Scientist: A tyrosine on a strand, offering a ring for packing and a hydroxyl for hydrogen bonding, stands out at this site. The target is a cupin type-1 domain-containing protein from Rotaria, with this sequence: MTRAYFFTSEVQKSGEVPRIIQPCGVVLPHIYPRASQIYYIIKGEFELGFIEDNAANFTGHIIKEGQGTLFPQGSIHYFINTQCENSSLVAVASSEDPGRIDVATSFFKALPPSMISAALGGQKVKIDENKLPTVDPAQGTEECRRRCNLL

The starting design is a helical minibinder of 94 residues: SRLLKELMKFARDVVEDAKKSKNKEFVRRNLVNIFLVFTHILKRIAKDKDLTPEERKAFLEFKKTILEKLREAIEIFPDNEFLKEFLKIVEEIN

Predicted structure:
Amino acid sequence: MTRAYFFTSEVQKSGEVPRIIQPCGVVLPHIYPRASQIYYIIKGEFELGFIEDNAANFTGHIIKEGQGTLFPQGSIHYFINTQCENSSLVAVASSEDPGRIDVATSFFKALPPSMISAALGGQKVKIDENKLPTVDPAQGTEECRRRCNLL
Amino acid sequence: SRLLKELMKFARDVVEDAKKSKNKEFVRRNLVNIFLVFTHILKRIAKDKDLTPEERKAFLEFKKTILEKLREAIEIFPDNEFLKEFLKIVEEIN
Repeated sequence: MTRAYFFTSEVQKSGEVPRIIQPCGVVLPHIYPRASQIYYIIKGEFELGFIEDNAANFTGHIIKEGQGTLFPQGSIHYFINTQCENSSLVAVASSEDPGRIDVATSFFKALPPSMISAALGGQKVKIDENKLPTVDPAQGTEECRRRCNLL
Repeated sequence: SRLLKELMKFARDVVEDAKKSKNKEFVRRNLVNIFLVFTHILKRIAKDKDLTPEERKAFLEFKKTILEKLREAIEIFPDNEFLKEFLKIVEEIN
């Protein structure tokens, strides 16, 4: 019996549903203000990264079946299924009420325009807020979609 | 290592959250899933023949913490067969 075979069976019997991410699906940068999370890969492969705070460097990894990562509480983090097939994982949180802050949405749609401009060094940046993704996972990078014939 | 200390803190936090929670069905599923993952992590580390003495000490501390918190989780949900099975597995890991 392989590790992946055992783990998949135990997840199904526990009544948990693995999170399935479509080809090139991306969970865009976000924060859980009240929880840490562990992601453990059941099938496939993910590229992921996080930033803990201003003093920490960006941490980035590619992880696959049988590997996991911990996203510290308050970190900006993301992950993408880099495969052309479904990938899946089990996600667990340290709190039943983790919260959520979607970084781009919170910054561009919720903050006053003067604070956005100040944060960008006085630059007047206009984005089309209606083009910010409203679904999670989002569509993924152009590179991934081209490679997987999903354009 | 630093990762194991973060995982031990995670285990303590999730069990304390479970003791306080009013949403017992969510907590039950979350605990089962978390201890499944921890059991798997322990099995993987235990197979690593190249652990330094310091890493070995950290592993044993991690295993001890997970056993303690798993027993506390079983006290919350004494009829849960998955948690009981994880306890048997973790007790046999060296």

Colleague: Every structure and outcome here is computed, and none has been checked by experiment.

Scientist: What happens with leucine in place of Phe10, on the binder's first helix?

Colleague: Predicted affinity decreases. Phe10 lies against target Ser36, Gln37, Ile38 and the stretch from Val92 to Ser94, whereas the leucine variant cannot be placed reliably. With the rest of the binder as it stands, the ring may help seat the helix. The starting design remains the reference, the best so far and the basis for each new variant.

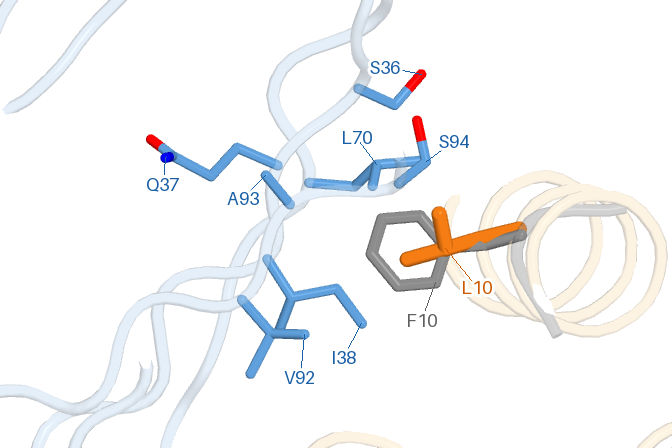
Leucine in place of Phe10 near target Ile38 and Val92, with the old side chain gray, the new one orange and target residues blue. Throughout, dashed lines are the polar contacts of just the one model drawn; a bond that most other predictions lack is treated as absent in the text.

Scientist: And arginine in place of Phe26 with valine in place of Leu36, on the second helix?

Colleague: Predicted affinity is about the same, so neither is kept. Arginine rests against target Glu96 as phenylalanine does. Valine keeps target Phe7 and trades Glu10 and Val11 for Phe6.

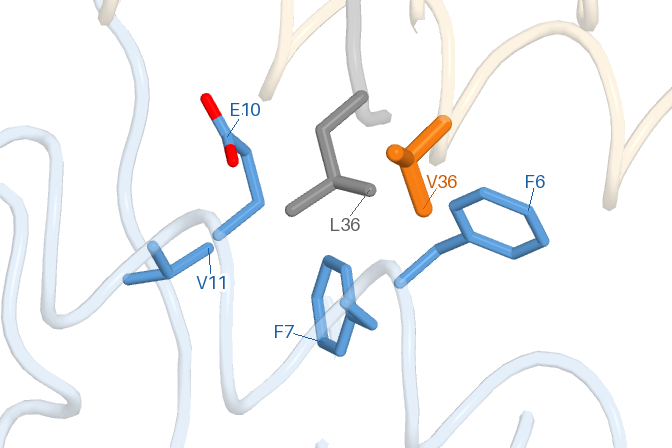
Valine in place of Leu36, with target Phe6, Phe7, Glu10 and Val11.

Scientist: What about proline in place of Phe10, phenylalanine in place of Asp17 and tyrosine in place of Asn33?

Colleague: That is expected to hurt, and no dependable complex emerges. In the reference, Asp17 hydrogen-bonds to the backbone of target Glu96, and Asn33 meets target Glu16 and Val90. Proline tends to disrupt helices, but any of these changes could contribute.

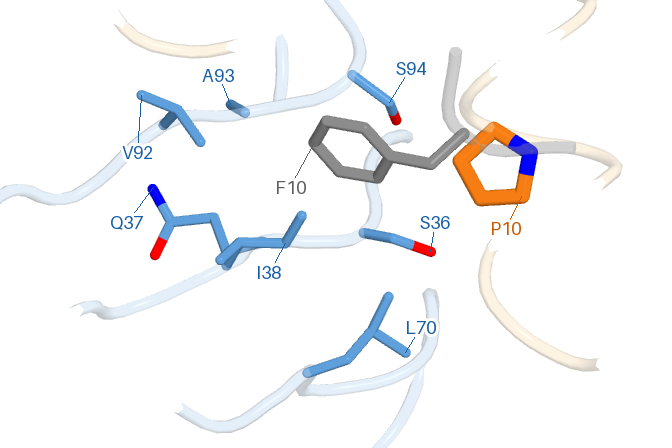
Proline in place of Phe10, overlaid on the reference pose near target Ile38 and Val92.

Scientist: How does glutamine in place of His40, on the second helix, fare?

Colleague: The modelled interaction holds about level. Glutamine still touches target Tyr40 but lacks histidine's hydrogen bond to it, while binder Arg2 gains a salt bridge with target Glu52. The reference stays.

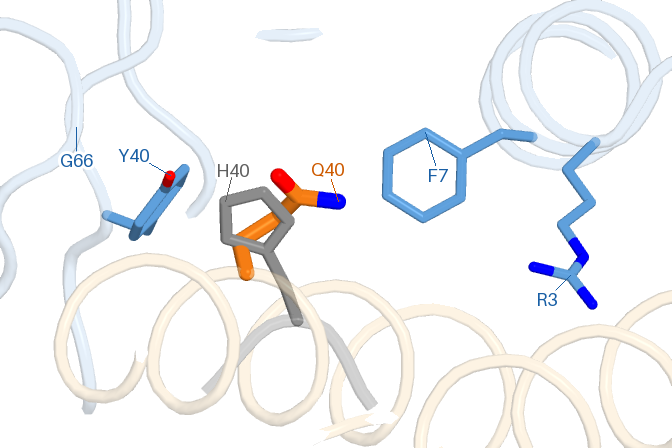
Glutamine in place of His40, with target Phe7 and Tyr40.

Scientist: Suppose we have valine in place of Phe10, and tryptophan in place of both Asn33 and His40?

Colleague: Predicted affinity is lower, and the binder's placement is uncertain. Removing one interface ring and adding bulky ones elsewhere may spoil the fit, though the effects cannot be separated.

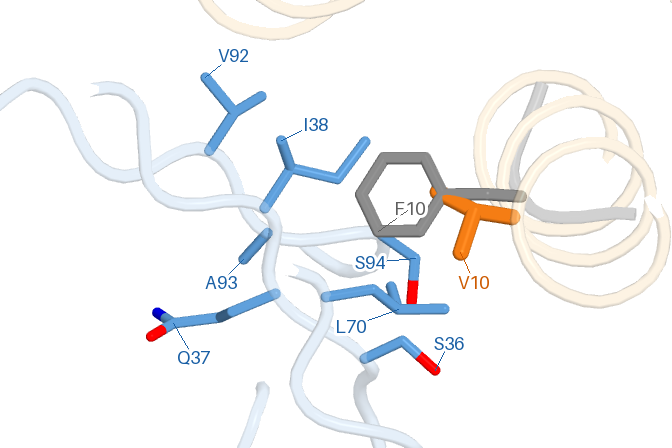
Valine in place of Phe10, with target Ile38, Val92 and Ser94.

Scientist: What of arginine in place of both Asp17 and Val27, with alanine in place of Arg44?

Colleague: That variant is inferior by the score and has no trustworthy pose. In the reference, Asp17 and Val27 lie near target Glu96, and Arg44 hydrogen-bonds to the backbone of target Gly66. Alanine's side chain cannot make that bond, and the arginines might crowd each other.

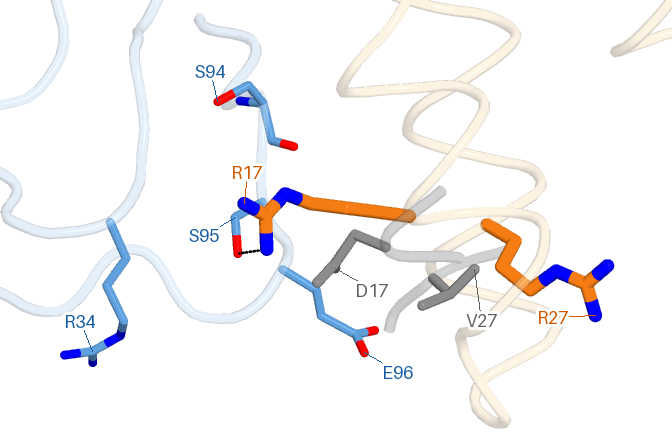
Arginine in place of Asp17 and Val27, with target Arg34, Ser94, Ser95 and Glu96.

Scientist: And arginine in place of Asp17 alone?

Colleague: Predicted affinity is essentially unchanged, so Asp17 stays. Arginine removes the like-charge pairing with target Glu96 but gives up the backbone bond there. In a shifted pose, it bonds instead to the backbones of target Arg34 and Ser94. This change alone therefore does not explain the previous loss.

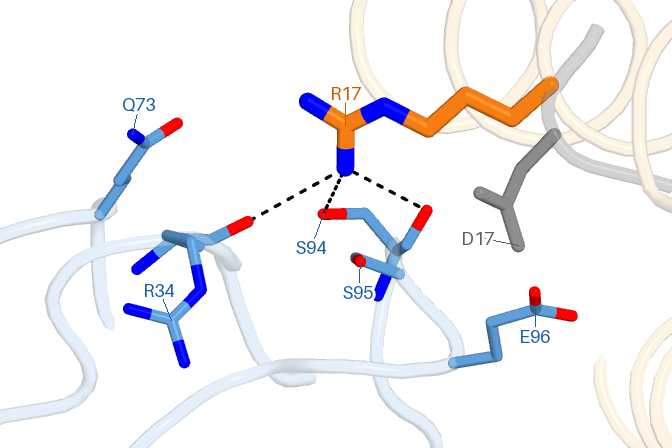
Arginine in place of Asp17, with target Arg34, Ser94, Ser95 and Glu96.

Scientist: What does asparagine in place of His40 do?

Colleague: Predicted affinity increases greatly, and this becomes the reference. Histidine bonds to target Tyr40, whereas asparagine sits against target Glu10 and Gln12, with a backbone-to-backbone hydrogen bond to Glu10. The pose shifts: binder Arg28 forms a salt bridge with target Glu16, binder Val32 also reaches Glu16, and binder Leu7 leaves target Ile38. Since glutamine brings no such gain, the shorter amide may be what permits this seating.

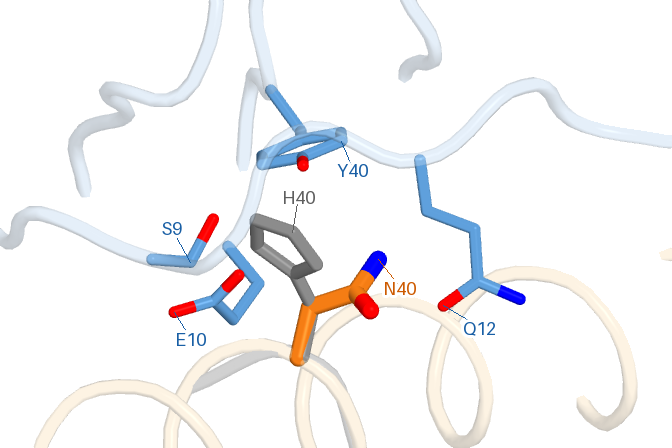
Asparagine in place of His40, with the old binder overlaid on the new pose near target Glu10, Gln12 and Tyr40.

Scientist: From there, what about lysine in place of Arg28, on the second helix?

Colleague: The modelled interaction gets much weaker. The salt bridge to target Glu16 disappears, the pose moves, and binder Val32, Leu36 and Arg44 lose contacts. Lysine keeps the charge, so arginine's reach and broad hydrogen-bonding head probably matter.

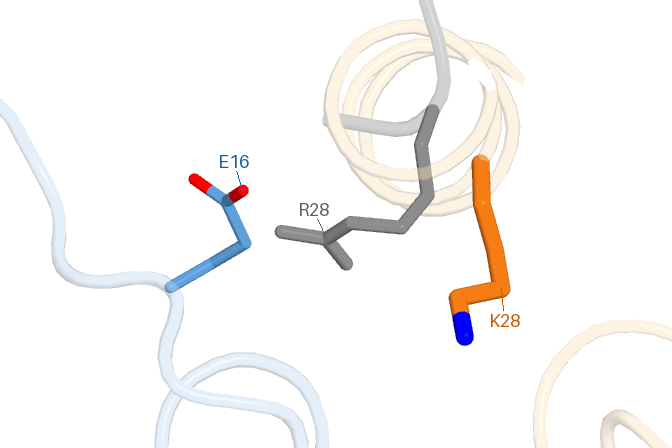
Lysine in place of Arg28, with target Glu16.

Scientist: On the first helix, how about phenylalanine in place of Arg2, tryptophan in place of Leu3 and asparagine in place of Val14?

Colleague: Predicted affinity is far lower, with no reliable docking. In the reference, Arg2 hydrogen-bonds to target Tyr5, Leu3 nestles against target Thr2, Ala4 and Tyr5, and Val14 grazes target Ala93 and Ser94. A lost bond, extra bulk or asparagine's weak helix preference could each play a part.

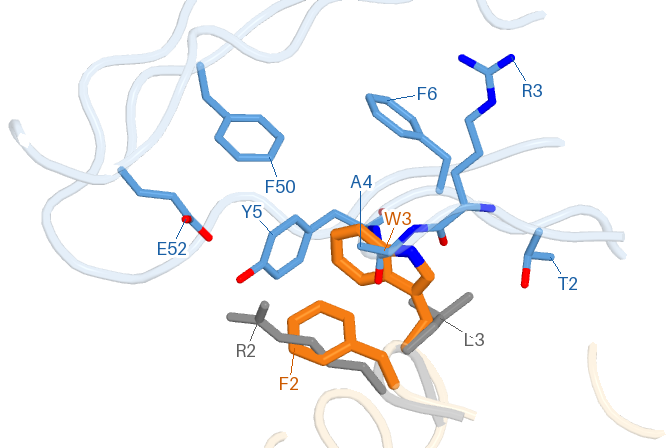
Tryptophan in place of Leu3 and phenylalanine in place of Arg2, overlaid on the reference pose near target Thr2, Ala4 and Tyr5.

Scientist: And tyrosine in place of both Leu3 and Ile34, with asparagine in place of Phe26?

Colleague: This is expected to hurt badly, and the complex is left uncertain. In the reference, Phe26 leans on target Glu96 and Ile34 on target Val92. Tyrosine may be too large opposite that strand, but this variant does not isolate it.

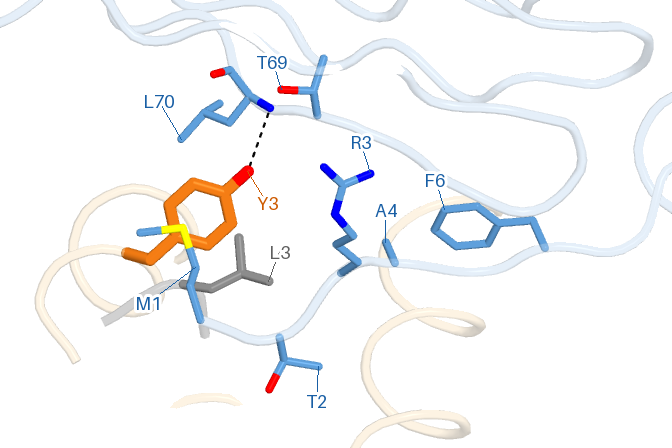
Tyrosine in place of Leu3, with target Thr2, Ala4 and Leu70.

Scientist: What about alanine in place of Ile34 and leucine in place of Ile45, both on the second helix?

Colleague: The modelled interaction gets much stronger, and both carry forward. Alanine still touches target Val92, while position 45 has no lasting target contact before or after. Binder Glu6 now meets target Leu70, Asn33 bonds to target Ser14, and Leu36 reaches target Lys13. A smaller residue at 34 may let the helix settle better, although Leu45 could contribute indirectly.

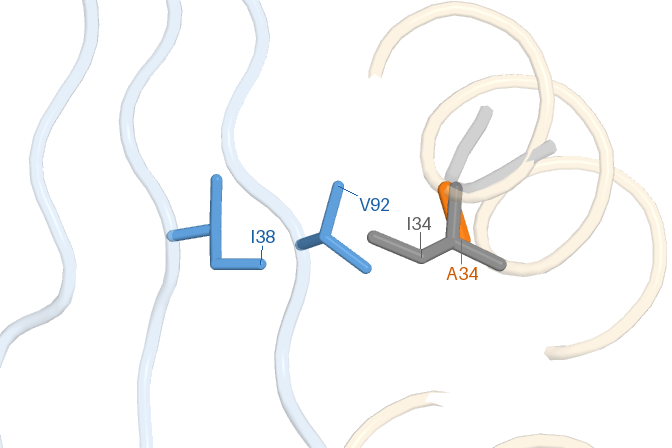
Alanine in place of Ile34, with target Ile38 and Val92.

Scientist: What happens with valine in place of Phe10, alanine in place of Val14 and glutamate in place of Ile89?

Colleague: Predicted affinity is higher, making this the reference. On the fourth helix, Ile89 only brushes target Gln12, whereas glutamate forms a salt bridge with target Lys13. Val10 covers less than the ring, keeping target Ile38 and Ser94, and Ala14 still skims target Ala93 and Ser94. Binder Leu3, Leu7 and Asp13 gain contacts as the second helix loses some. Valine also appears in an earlier losing combination, so its effect may depend on its surroundings, and no single change earns the credit.

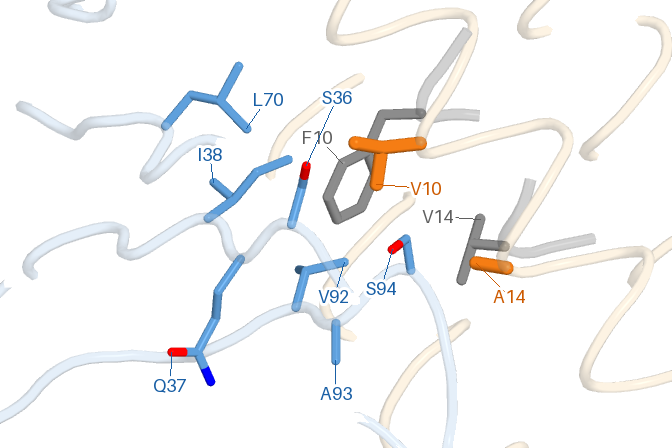
Valine in place of Phe10 and alanine in place of Val14, with target Ile38, Ala93 and Ser94.

Scientist: And valine in place of Asn30, on the second helix?

Colleague: It is far inferior by the score, with no convincing pose. Asn30 hydrogen-bonds to the backbone of target Ala93. Valine's side chain cannot, which likely removes an anchor on that strand.

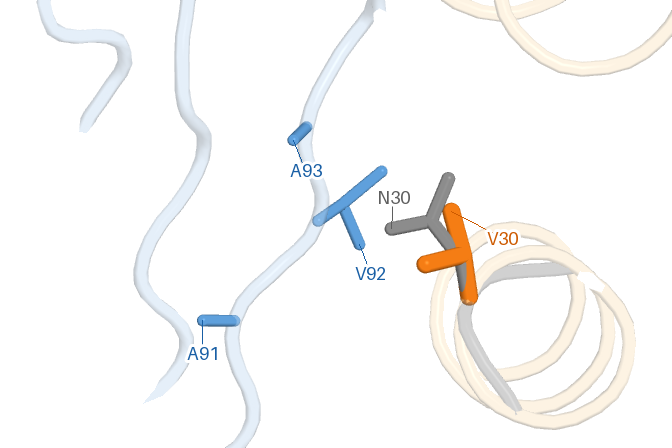
Valine in place of Asn30, overlaid on the reference pose near target Ala91, Val92 and Ala93.

Scientist: How about asparagine in place of Asp13 with alanine in place of Lys47?

Colleague: Predicted affinity decreases. Position 13 still meets target Ser94, while position 47 loses a glancing touch with target Ser9. Binder Leu3 also parts from target Leu70, and binder Asn40 from target Thr8. The contacts do not show which change is responsible.

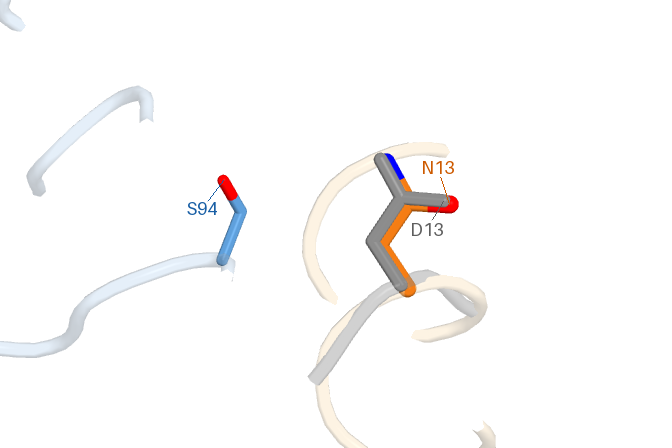
Asparagine in place of Asp13, with target Ser94.

Scientist: What does tyrosine in place of Ala14 do?

Colleague: The modelled interaction gets far weaker, and the binder has no clear placement. Alanine lies just within reach of target Ala93 and Ser94, where a large ring probably has no room.

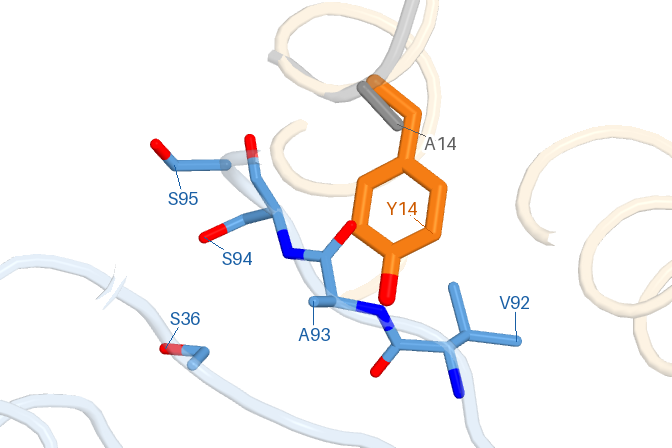
Tyrosine in place of Ala14, overlaid on the reference pose near target Ala93 and Ser94.

Scientist: Which design ranks highest overall?

Colleague: The one carrying Val10, Ala14, Ala34, Asn40, Leu45 and Glu89. Its interface is confidently modelled, and its predicted affinity is far higher than the starting design's: SRLLKELMKVARDAVEDAKKSKNKEFVRRNLVNAFLVFTNILKRLAKDKDLTPEERKAFLEFKKTILEKLREAIEIFPDNEFLKEFLKEVEEIN

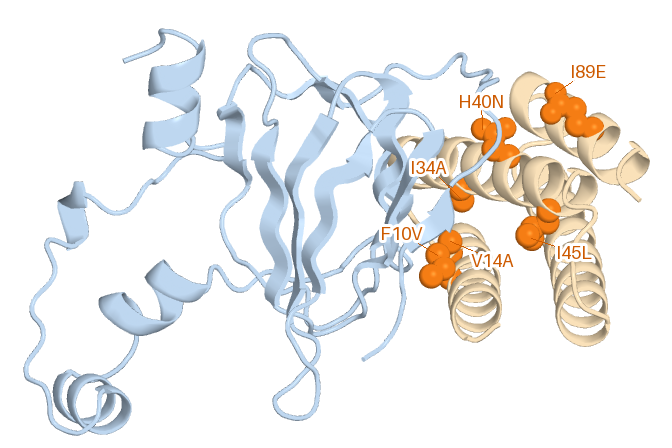
The whole final complex, with the target pale blue, the binder pale orange and side chains that differ from the start as orange spheres.

Scientist: So what does this target want from a binder?

Colleague: The predictions favor hydrophobic side chains across the target's strands: binder Leu3 against Leu70, binder Leu7, Val10 and Phe38 around Ile38, binder Ala34 against Val92, and binder Val37 and Ile41 against Phe6.

Single changes give the clearest support to polar binder residues: Arg28 pairing with target Glu16, Asn30 bonding to the backbone of target Ala93, and the short Asn40, which in the best design touches target Thr8 and bonds to target Tyr40. Small residues at binder positions 14 and 34, and Glu89 opposite target Lys13, are favored within combinations.

The predictions argue against lysine at binder position 28, valine at 30 and tyrosine at 14, and less directly against proline at 10 or a ring at 34. Shrinking Phe10 is favored only alongside other changes, so that position is best judged together with its neighbors.